The target is an mRNA interferase from Bacillaceae, a type of enzyme that cuts messenger RNA.

Target sequence: MNVNKGDVYLADLGKGIESEQGGIRPVVIVSNHINNCYSPTVTIVPVTGQITEAKLPTHVELGFLINQERKSVVLVEQIKTISKKRLLQFITSLDSKLIDEIDDSISIQMQLVDF

The binder is a nanobody, numbered sequentially along its chain rather than by an antibody scheme.

Starting sequence: EVQLVESGGGLVQAGGSLRLSCAASGSISSIFSEGWYRQAPGKQRVVVASILFNGAIYYSNSVKGRFTISRDNAKNTVYLQMNSLKPEDTAVYYCWLLDNDLETYWGQGTQVTVSS

Predicted complex (target, then binder):
């Protein structure tokens, strides 16, 4: 399975605990090209349709890009590694501006930059 | 709340056919995705087929060309037509529904057994 950074896949994240995003949901591939080519795993950030009560600087709005009837949000703070076997179906690819925004949010989450 | 009920499983000889149904009931909002998993004894569950809201369909390589997923929107039912069945297709088959609020619902599963 060939996956690229910025691709959105339907994925099975399994059962989450408390606020962890679980179940079947869209995810964005954020791992680099070398990982995506050679590793049996990928790094992803989950997408939700429900806005949490706590708004964080790591939330990236997708608007109607994935779902024409509901707004969706990427929860970058819930970045995780999953097996490629959890990827079910390709949905779409994000444009470079959204990929850059997600990258910036990863830097914020990891405190690599001041914000 | 959405409830999913699978039906159509059973015992069939290799080369045979079965049609699985997954009927959704309850307060069903717009659907983002539906699909089928299967789980053989002692193995992890694996995707079989899925369909997105826009009609895009995925099949795993192990079933491509033999299985067909389809949806009857009037009946809120998704189907899995399984042709040319092999003993390796023996598993419990589960359907799922992902609504537009990205909430996942699972069926209870239906057993498919393919004898040689």
């Amino acid at each position: 399975m060939n996956v690229n950074k910025g691709d959105v896949y339907l994925a099975d994240l399994g059962k989450g605990i408390e606020s962890e995003q679980g179940g079947i949901r869209p995810v964005v591939i954020v791992s680099n090209h070398i990982n995506n080519c050679y590793s049996p795993t990928v790094t992803i950030v989950p997408v939700t349709g429900q806005i949490t009560e706590a708004k964080l600087p790591t939330h990236v709005e997708l608007g109607f890009l994935i779902n024409q009837e509901r707004k969706s949000v990427v929860l970058v703070e819930q970045i995780k590694t999953i097996s490629k076997k959890r990827l079910l179906q390709f949905i779409t690819s994000l444009d470079s501006k959204l990929i850059d925004e997600i990258d910036d949010s990863i830097s914020i989450q990891m405190q690599l930059v001041d914000f | 709340e959405v409830q999913l009920v699978e039906s159509g499983g059973g015992l069939v000889q290799a080369g045979g056919s079965l049609r699985l149904s997954c009927a959704a009931s309850g307060s069903i909002s717009s659907i983002f995705s539906e699909g089928w998993y299967r789980q053989a004894p002692g193995k992890q569950r694996v995707v079989v087929a899925s369909i997105l809201f826009n009609g895009a369909i995925y099949y795993s390589n192990s079933v491509k060309g033999r299985f067909t997923i389809s949806r009857d929107n009037a009946k809120n039912t998704v189907y899995l037509q399984m042709n040319s069945l092999k003993p390796e297709d023996t598993a419990v088959y589960y359907c799922w529904l992902l609504d537009n609020d990205l909430e996942t619902y699972w069926g209870q599963g239906t057993q498919v057994t393919v004898s040689s």

The target site combines strand residues, including Leu10, Asp12, Ile24 to Pro26 and Leu88 to Ile91, with loops carrying Gln50, Asn67, Glu69 and Arg70. All structures and outcomes here are computed, and none comes from an experiment. Each mutant carries replacements in the nanobody and is compared with the incumbent, the best design so far.

What does Phe32Asn + Ser50Gln do? Predicted binding is greatly reduced. In CDR1, Phe32 lies against the target's Pro26, Asn67 and Ile91, whereas asparagine only grazes Ile66 and Asn67. In CDR2, Gln50 rests on target Gln89 without serine's hydrogen bond. Losing the ring's nonpolar surface plausibly matters, though the two effects cannot be separated.

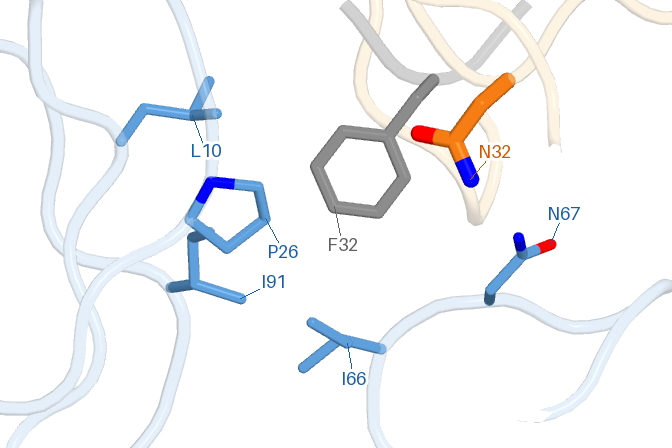
Phe32Asn, with the old side chain in gray, the new in orange and target residues Leu10, Pro26, Ile66, Asn67 and Ile91 in blue. The close-ups each come from a single predicted structure, whose polar contacts are dashed; only those that persist from model to model count as bonds in the text.

How does Leu52Ser + Trp96Val fare? It underperforms badly in silico. CDR2's Leu52 covers target Gln89 and Ile91, while serine offers just a hydrogen bond to Gln89. In CDR3, valine keeps Trp96's contact with target Ile24 but not Leu88. Both smaller side chains probably leave hydrophobic surface uncovered.

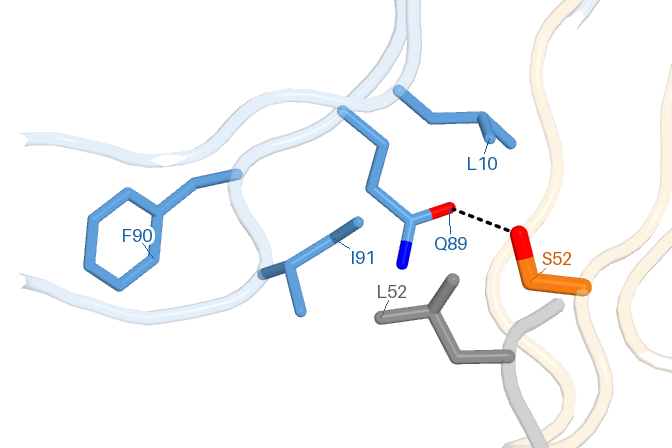
Leu52Ser beside target Leu10, Gln89, Phe90 and Ile91.

What about Ser50Asp + Asp101Glu? The pair is predicted to weaken binding. Asp50 gives up the hydrogen bond to target Gln89 and sits loosely near Leu10 and Leu88, likely poor company for a charge. In CDR3, Glu101 preserves aspartate's salt bridge to target Arg70 and adds packing there.

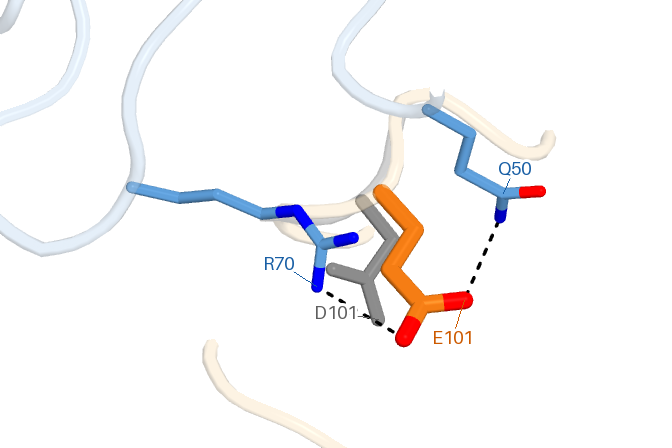
Asp101Glu with target Gln50 and Arg70.

Where does Ile57His + Asn100Tyr stand? It is inferior by the score. CDR2 position 57 hardly reaches target Gln89 with either residue. In CDR3, Tyr100 retains the backbone bond to target Asn67 but trades asparagine's side-chain hydrogen bonds with Asn67 and Glu69 for packing, which may suit this polar loop less. Framework Tyr37 also leaves target Asp12 and Leu88.

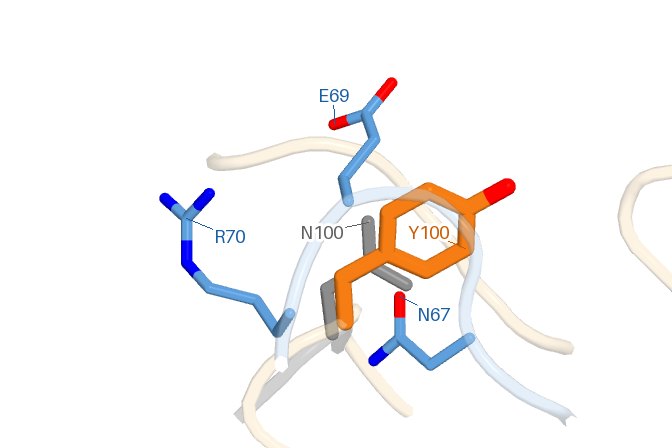
Asn100Tyr with target Asn67, Glu69 and Arg70.

What follows from Phe32Asp + Tyr58Leu? Predicted binding is sharply reduced. The mutant cannot be placed reliably on the target, so its contacts are unknown. It removes the ring facing target Pro26, Asn67 and Ile91, and a CDR2 ring resting on Gln89. A charge beside the nonpolar proline and isoleucine is one possible cause.

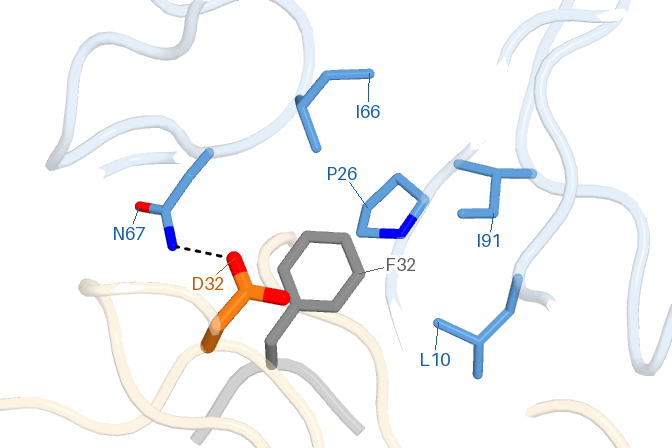
Phe32Asp with target Leu10, Pro26, Ile66, Asn67 and Ile91.

How does Ala56Asn + Trp96Ile compare? It is far inferior by the score. CDR2 position 56 keeps its backbone hydrogen bond to target Gln89. Isoleucine at 96, like valine, reaches target Ile24 but misses Leu88, and the nanobody's Tyr37 loses target Asp12. Tryptophan's broad ring may be hard to replace here.

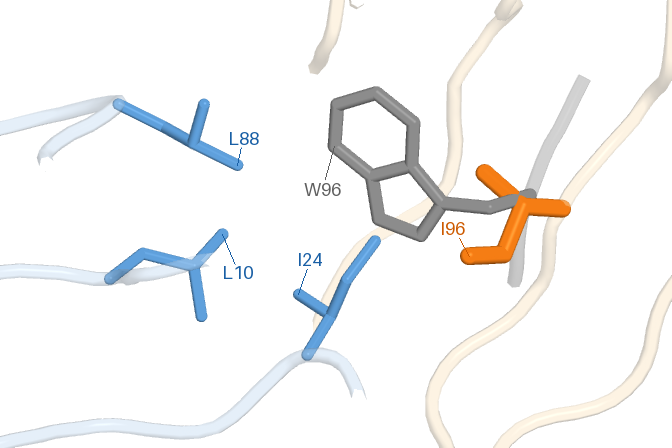
Trp96Ile with target Leu10, Ile24 and Leu88.

What happens with Ser30Gly + Ser50Met? Predicted binding is reduced. Glycine removes CDR1's hydrogen bond to target Glu69, and Met50 leans on target Leu88 instead of bonding to Gln89. The nanobody's Leu52 loses target Ile91 and Ala56 loses its bond to Gln89, as with Gln50, suggesting that a long side chain displaces CDR2.

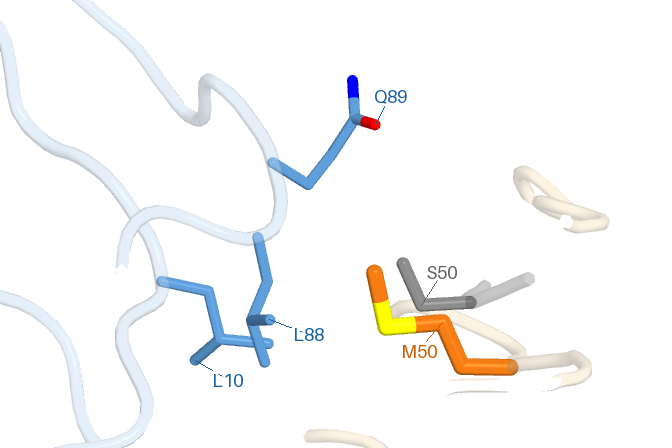
Ser50Met with target Leu10, Leu88 and Gln89.

And Ser50Gly + Ile57Leu? Predicted binding is essentially unchanged, so the incumbent stays. Glycine forfeits the hydrogen bond to target Gln89, and Leu57 is as peripheral as isoleucine. The nanobody's Tyr58 gains target Leu10 and Leu88, while Tyr37 loses Asp12 and Leu88. At position 50, small size seems more important than the bond.

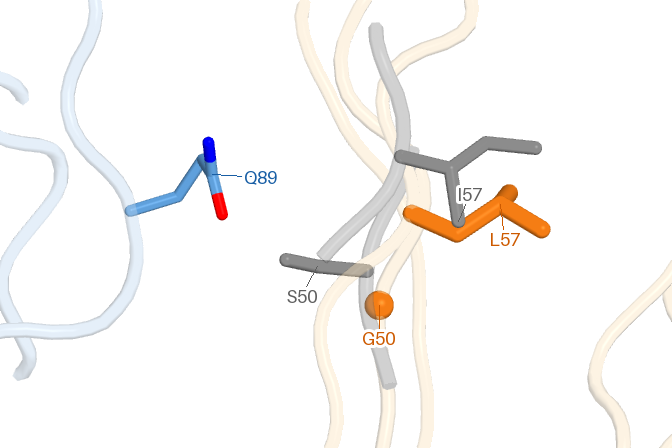
Ser50Gly and Ile57Leu near target Gln89.

What is the effect of Leu52Asn + Leu102Met? The mutant underperforms in silico. Asn52 loses target Ile91 and only brushes Gln89. In CDR3, Leu102 occupies a pocket formed by target Pro26, Val47, Thr48 and Gly49. Methionine keeps the backbone bond to target Arg25 but misses Val47 and Gly49, so both positions appear to fit more loosely.

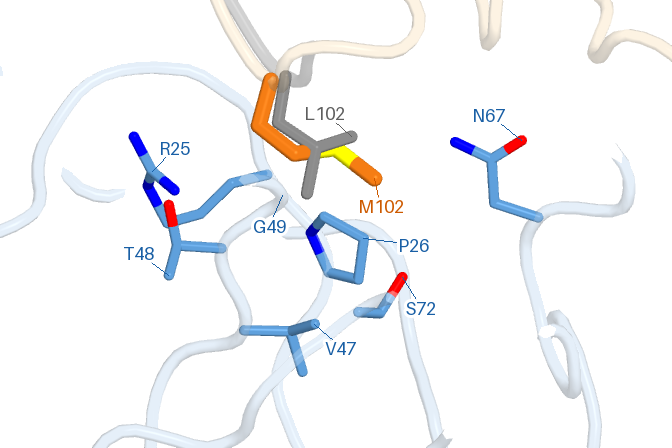
Leu102Met among target Arg25, Pro26, Val47, Thr48, Gly49, Asn67 and Ser72.

How does Ser33Val + Leu102Ile turn out? It is predicted to weaken binding. CDR1's Val33 settles on target Leu10, which serine scarcely meets. Ile102 touches target Arg25 but loses the backbone bond to it, along with the Val47 and Gly49 contacts. Branching next to the backbone may be the wrong shape for this pocket.

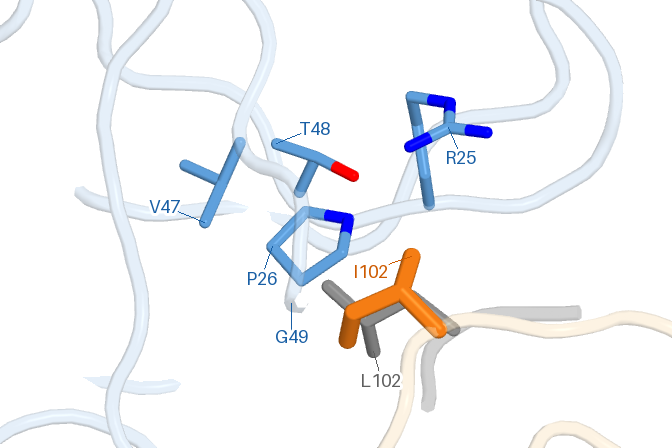
Leu102Ile among target Arg25, Pro26, Val47, Thr48 and Gly49.

What comes of Ala56Asp + Tyr58Ser? Predicted binding is improved, and this mutant becomes the incumbent. Asp56 keeps alanine's backbone bond to target Gln89, and Ser58 still lies against Gln89, as tyrosine does. The nanobody's Tyr37 loses target Leu88. These contacts do not explain the gain, and neither replacement can be credited alone.

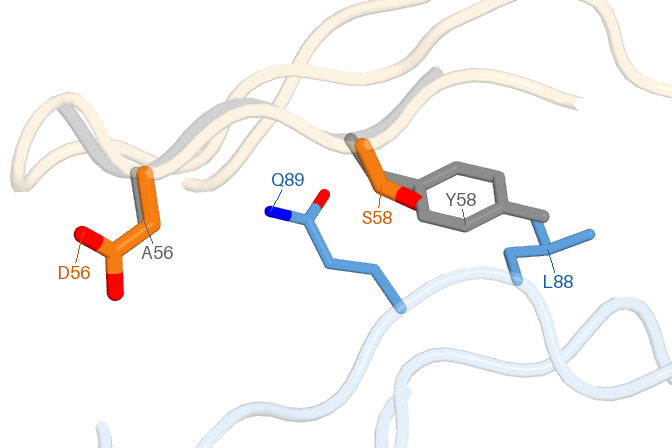
Ala56Asp and Tyr58Ser with target Leu88 and Gln89.

How does Trp96Met + Asn100Ser perform? It is inferior by the score. In the incumbent, Trp96 spans target Leu10 and Ile24, while methionine only skims Ile24. Ser100 keeps the backbone bond to target Asn67 but loses the hydrogen bond to Glu69. The nanobody's Thr104 also lets go of Ile24, so that hydrophobic patch is probably less well covered.

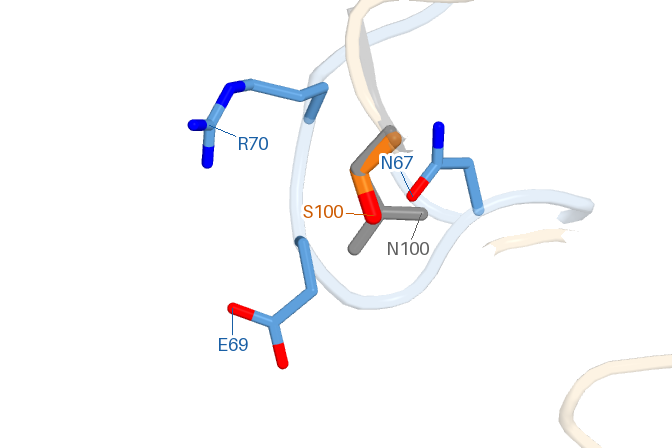
Asn100Ser with target Asn67, Glu69 and Arg70.

What does Asp101Tyr + Leu102Phe bring? It outperforms the incumbent in silico and takes its place, carrying Asp56 and Ser58 forward. Tyr101 exchanges the salt bridge with target Arg70 for a hydrogen bond, and lies against both Arg70 and Gln50. Phe102 keeps leucine's contacts with target Pro26, Val47 and Thr48, adding Arg25 and Gly49 and restoring the backbone bond to Arg25. Together the rings seem to fill this region more fully.

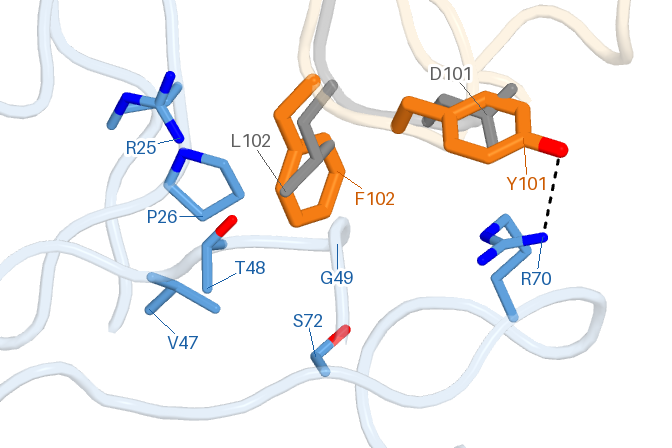
Asp101Tyr and Leu102Phe among target Arg25, Pro26, Val47, Thr48, Gly49, Arg70 and Ser72.

What about Ser30Ile + Leu98Tyr? The pair is predicted to weaken binding greatly. Ile30 touches target Glu69 but cannot supply serine's hydrogen bond. In CDR3, Tyr98 extends beyond leucine's contact with target Ile24 to Arg25 and Pro26. Meanwhile the nanobody's Asn100 loses its backbone bond to target Asn67 and its bond to Glu69, hinting that the added bulk shifts the loop.

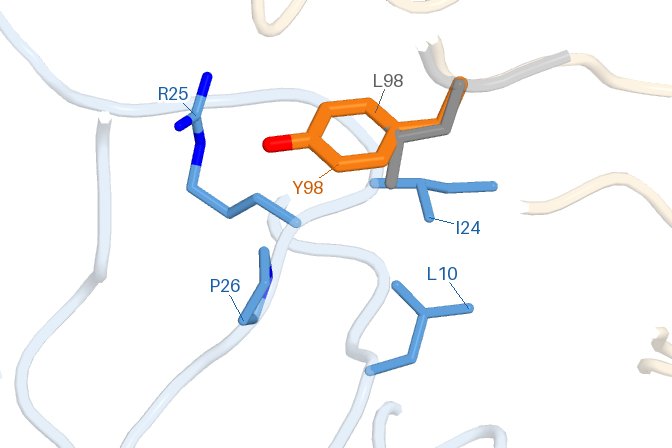
Leu98Tyr with target Leu10, Ile24, Arg25 and Pro26.

Where does Leu52Gln + Tyr101Glu land? Predicted binding is reduced. Gln52 stays on target Gln89 and bonds to the Phe90 backbone, but abandons Ile91. Glu101 keeps contact with target Gln50 and Arg70 and forms a salt bridge with the latter. The new polar interactions apparently fail to repay the lost nonpolar surface.

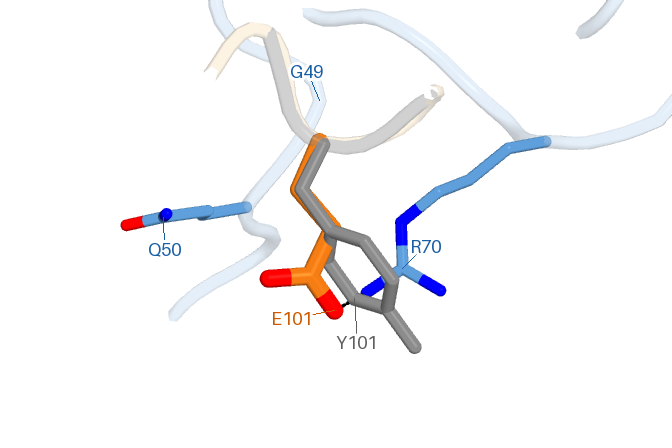
Tyr101Glu with target Gly49, Gln50 and Arg70.

How does Tyr101Trp + Thr104Tyr do? It underperforms in silico. Trp101 still covers target Gln50 and Arg70, but without tyrosine's hydrogen bond. In CDR3, Tyr104 lies on target Gly23 and Ile24 and loses threonine's bond to the Ile24 backbone. The nanobody's Tyr37 also leaves target Asp12 and Leu88. Larger rings do not seem to compensate for the missing bonds.

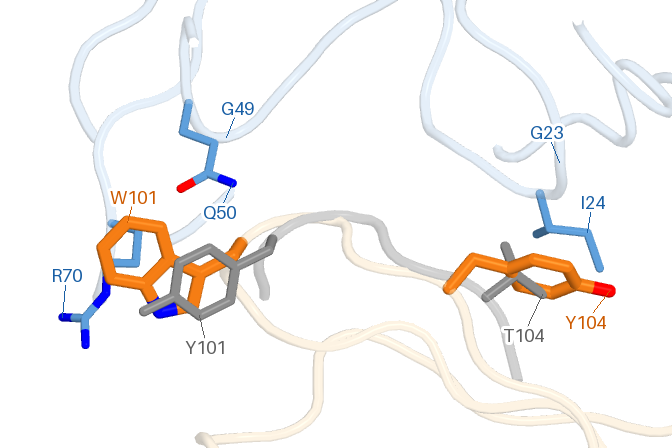
Tyr101Trp and Thr104Tyr with target Gly23, Ile24, Gly49, Gln50 and Arg70.

What results from Phe32Tyr + Leu52Asp? It is predicted to weaken binding. Tyr32 keeps target Pro26 and Asn67 and bonds to the Ile66 backbone, while Asp52 touches and hydrogen-bonds to target Gln89. Neither retains its predecessor's contact with target Ile91, which probably costs more than the new bonds return.

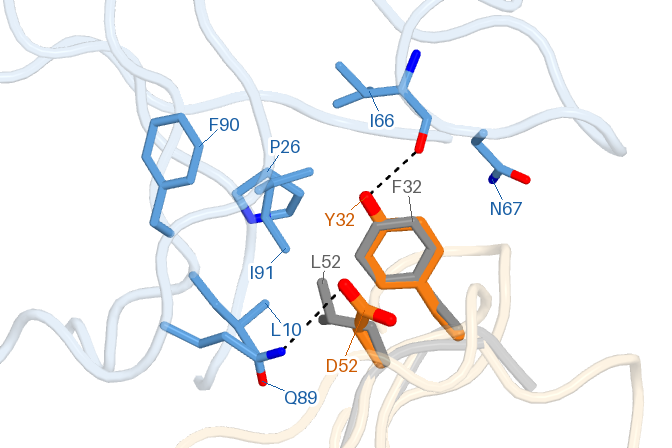
Phe32Tyr and Leu52Asp with target Leu10, Pro26, Ile66, Asn67, Gln89, Phe90 and Ile91.

Which design is best overall? It is Ala56Asp + Tyr58Ser + Asp101Tyr + Leu102Phe, whose predicted binding is greatly improved over the start. Its interface is modelled with confidence and includes a hydrogen bond from Ser58 to the backbone of target Leu88.

Final sequence: EVQLVESGGGLVQAGGSLRLSCAASGSISSIFSEGWYRQAPGKQRVVVASILFNGDISYSNSVKGRFTISRDNAKNTVYLQMNSLKPEDTAVYYCWLLDNYFETYWGQGTQVTVSS

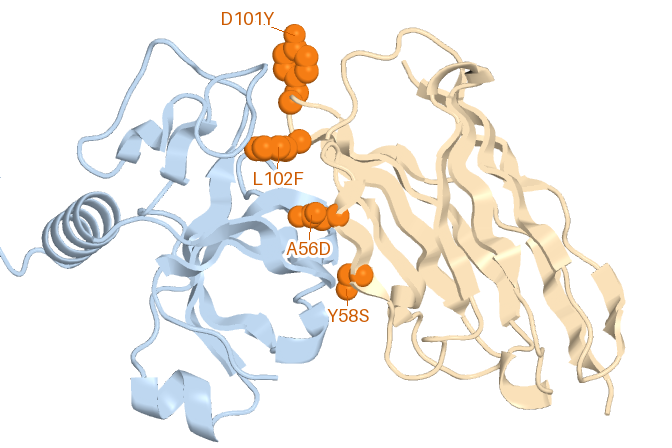
The whole final complex, with the target in pale blue, the nanobody in pale orange and side chains that differ from the start as orange spheres.

So what does this target want from a binder? Since the replacements come in pairs, the lessons for single positions are inferences. The predictions favor nonpolar cover from Phe32 and Leu52 over target Ile91, Trp96 over Leu10 and Ile24, and Leu98 beside Ile24. They favor Phe102 in the pocket around target Pro26 and Val47, paired with Tyr101 against Gln50 and Arg70.

Around this core, they favor compact hydrogen-bonding side chains: Ser30 and Asn100 at the target's Asn67 and Glu69 loop, and Thr104 at the Ile24 backbone. Near target Gln89, they favor serine or glycine at 50, and Asp56 together with Ser58. They disfavor polar replacements at 32 and 52, smaller residues at 96, methionine or isoleucine at 102, and extra bulk at 50, 98 and 104.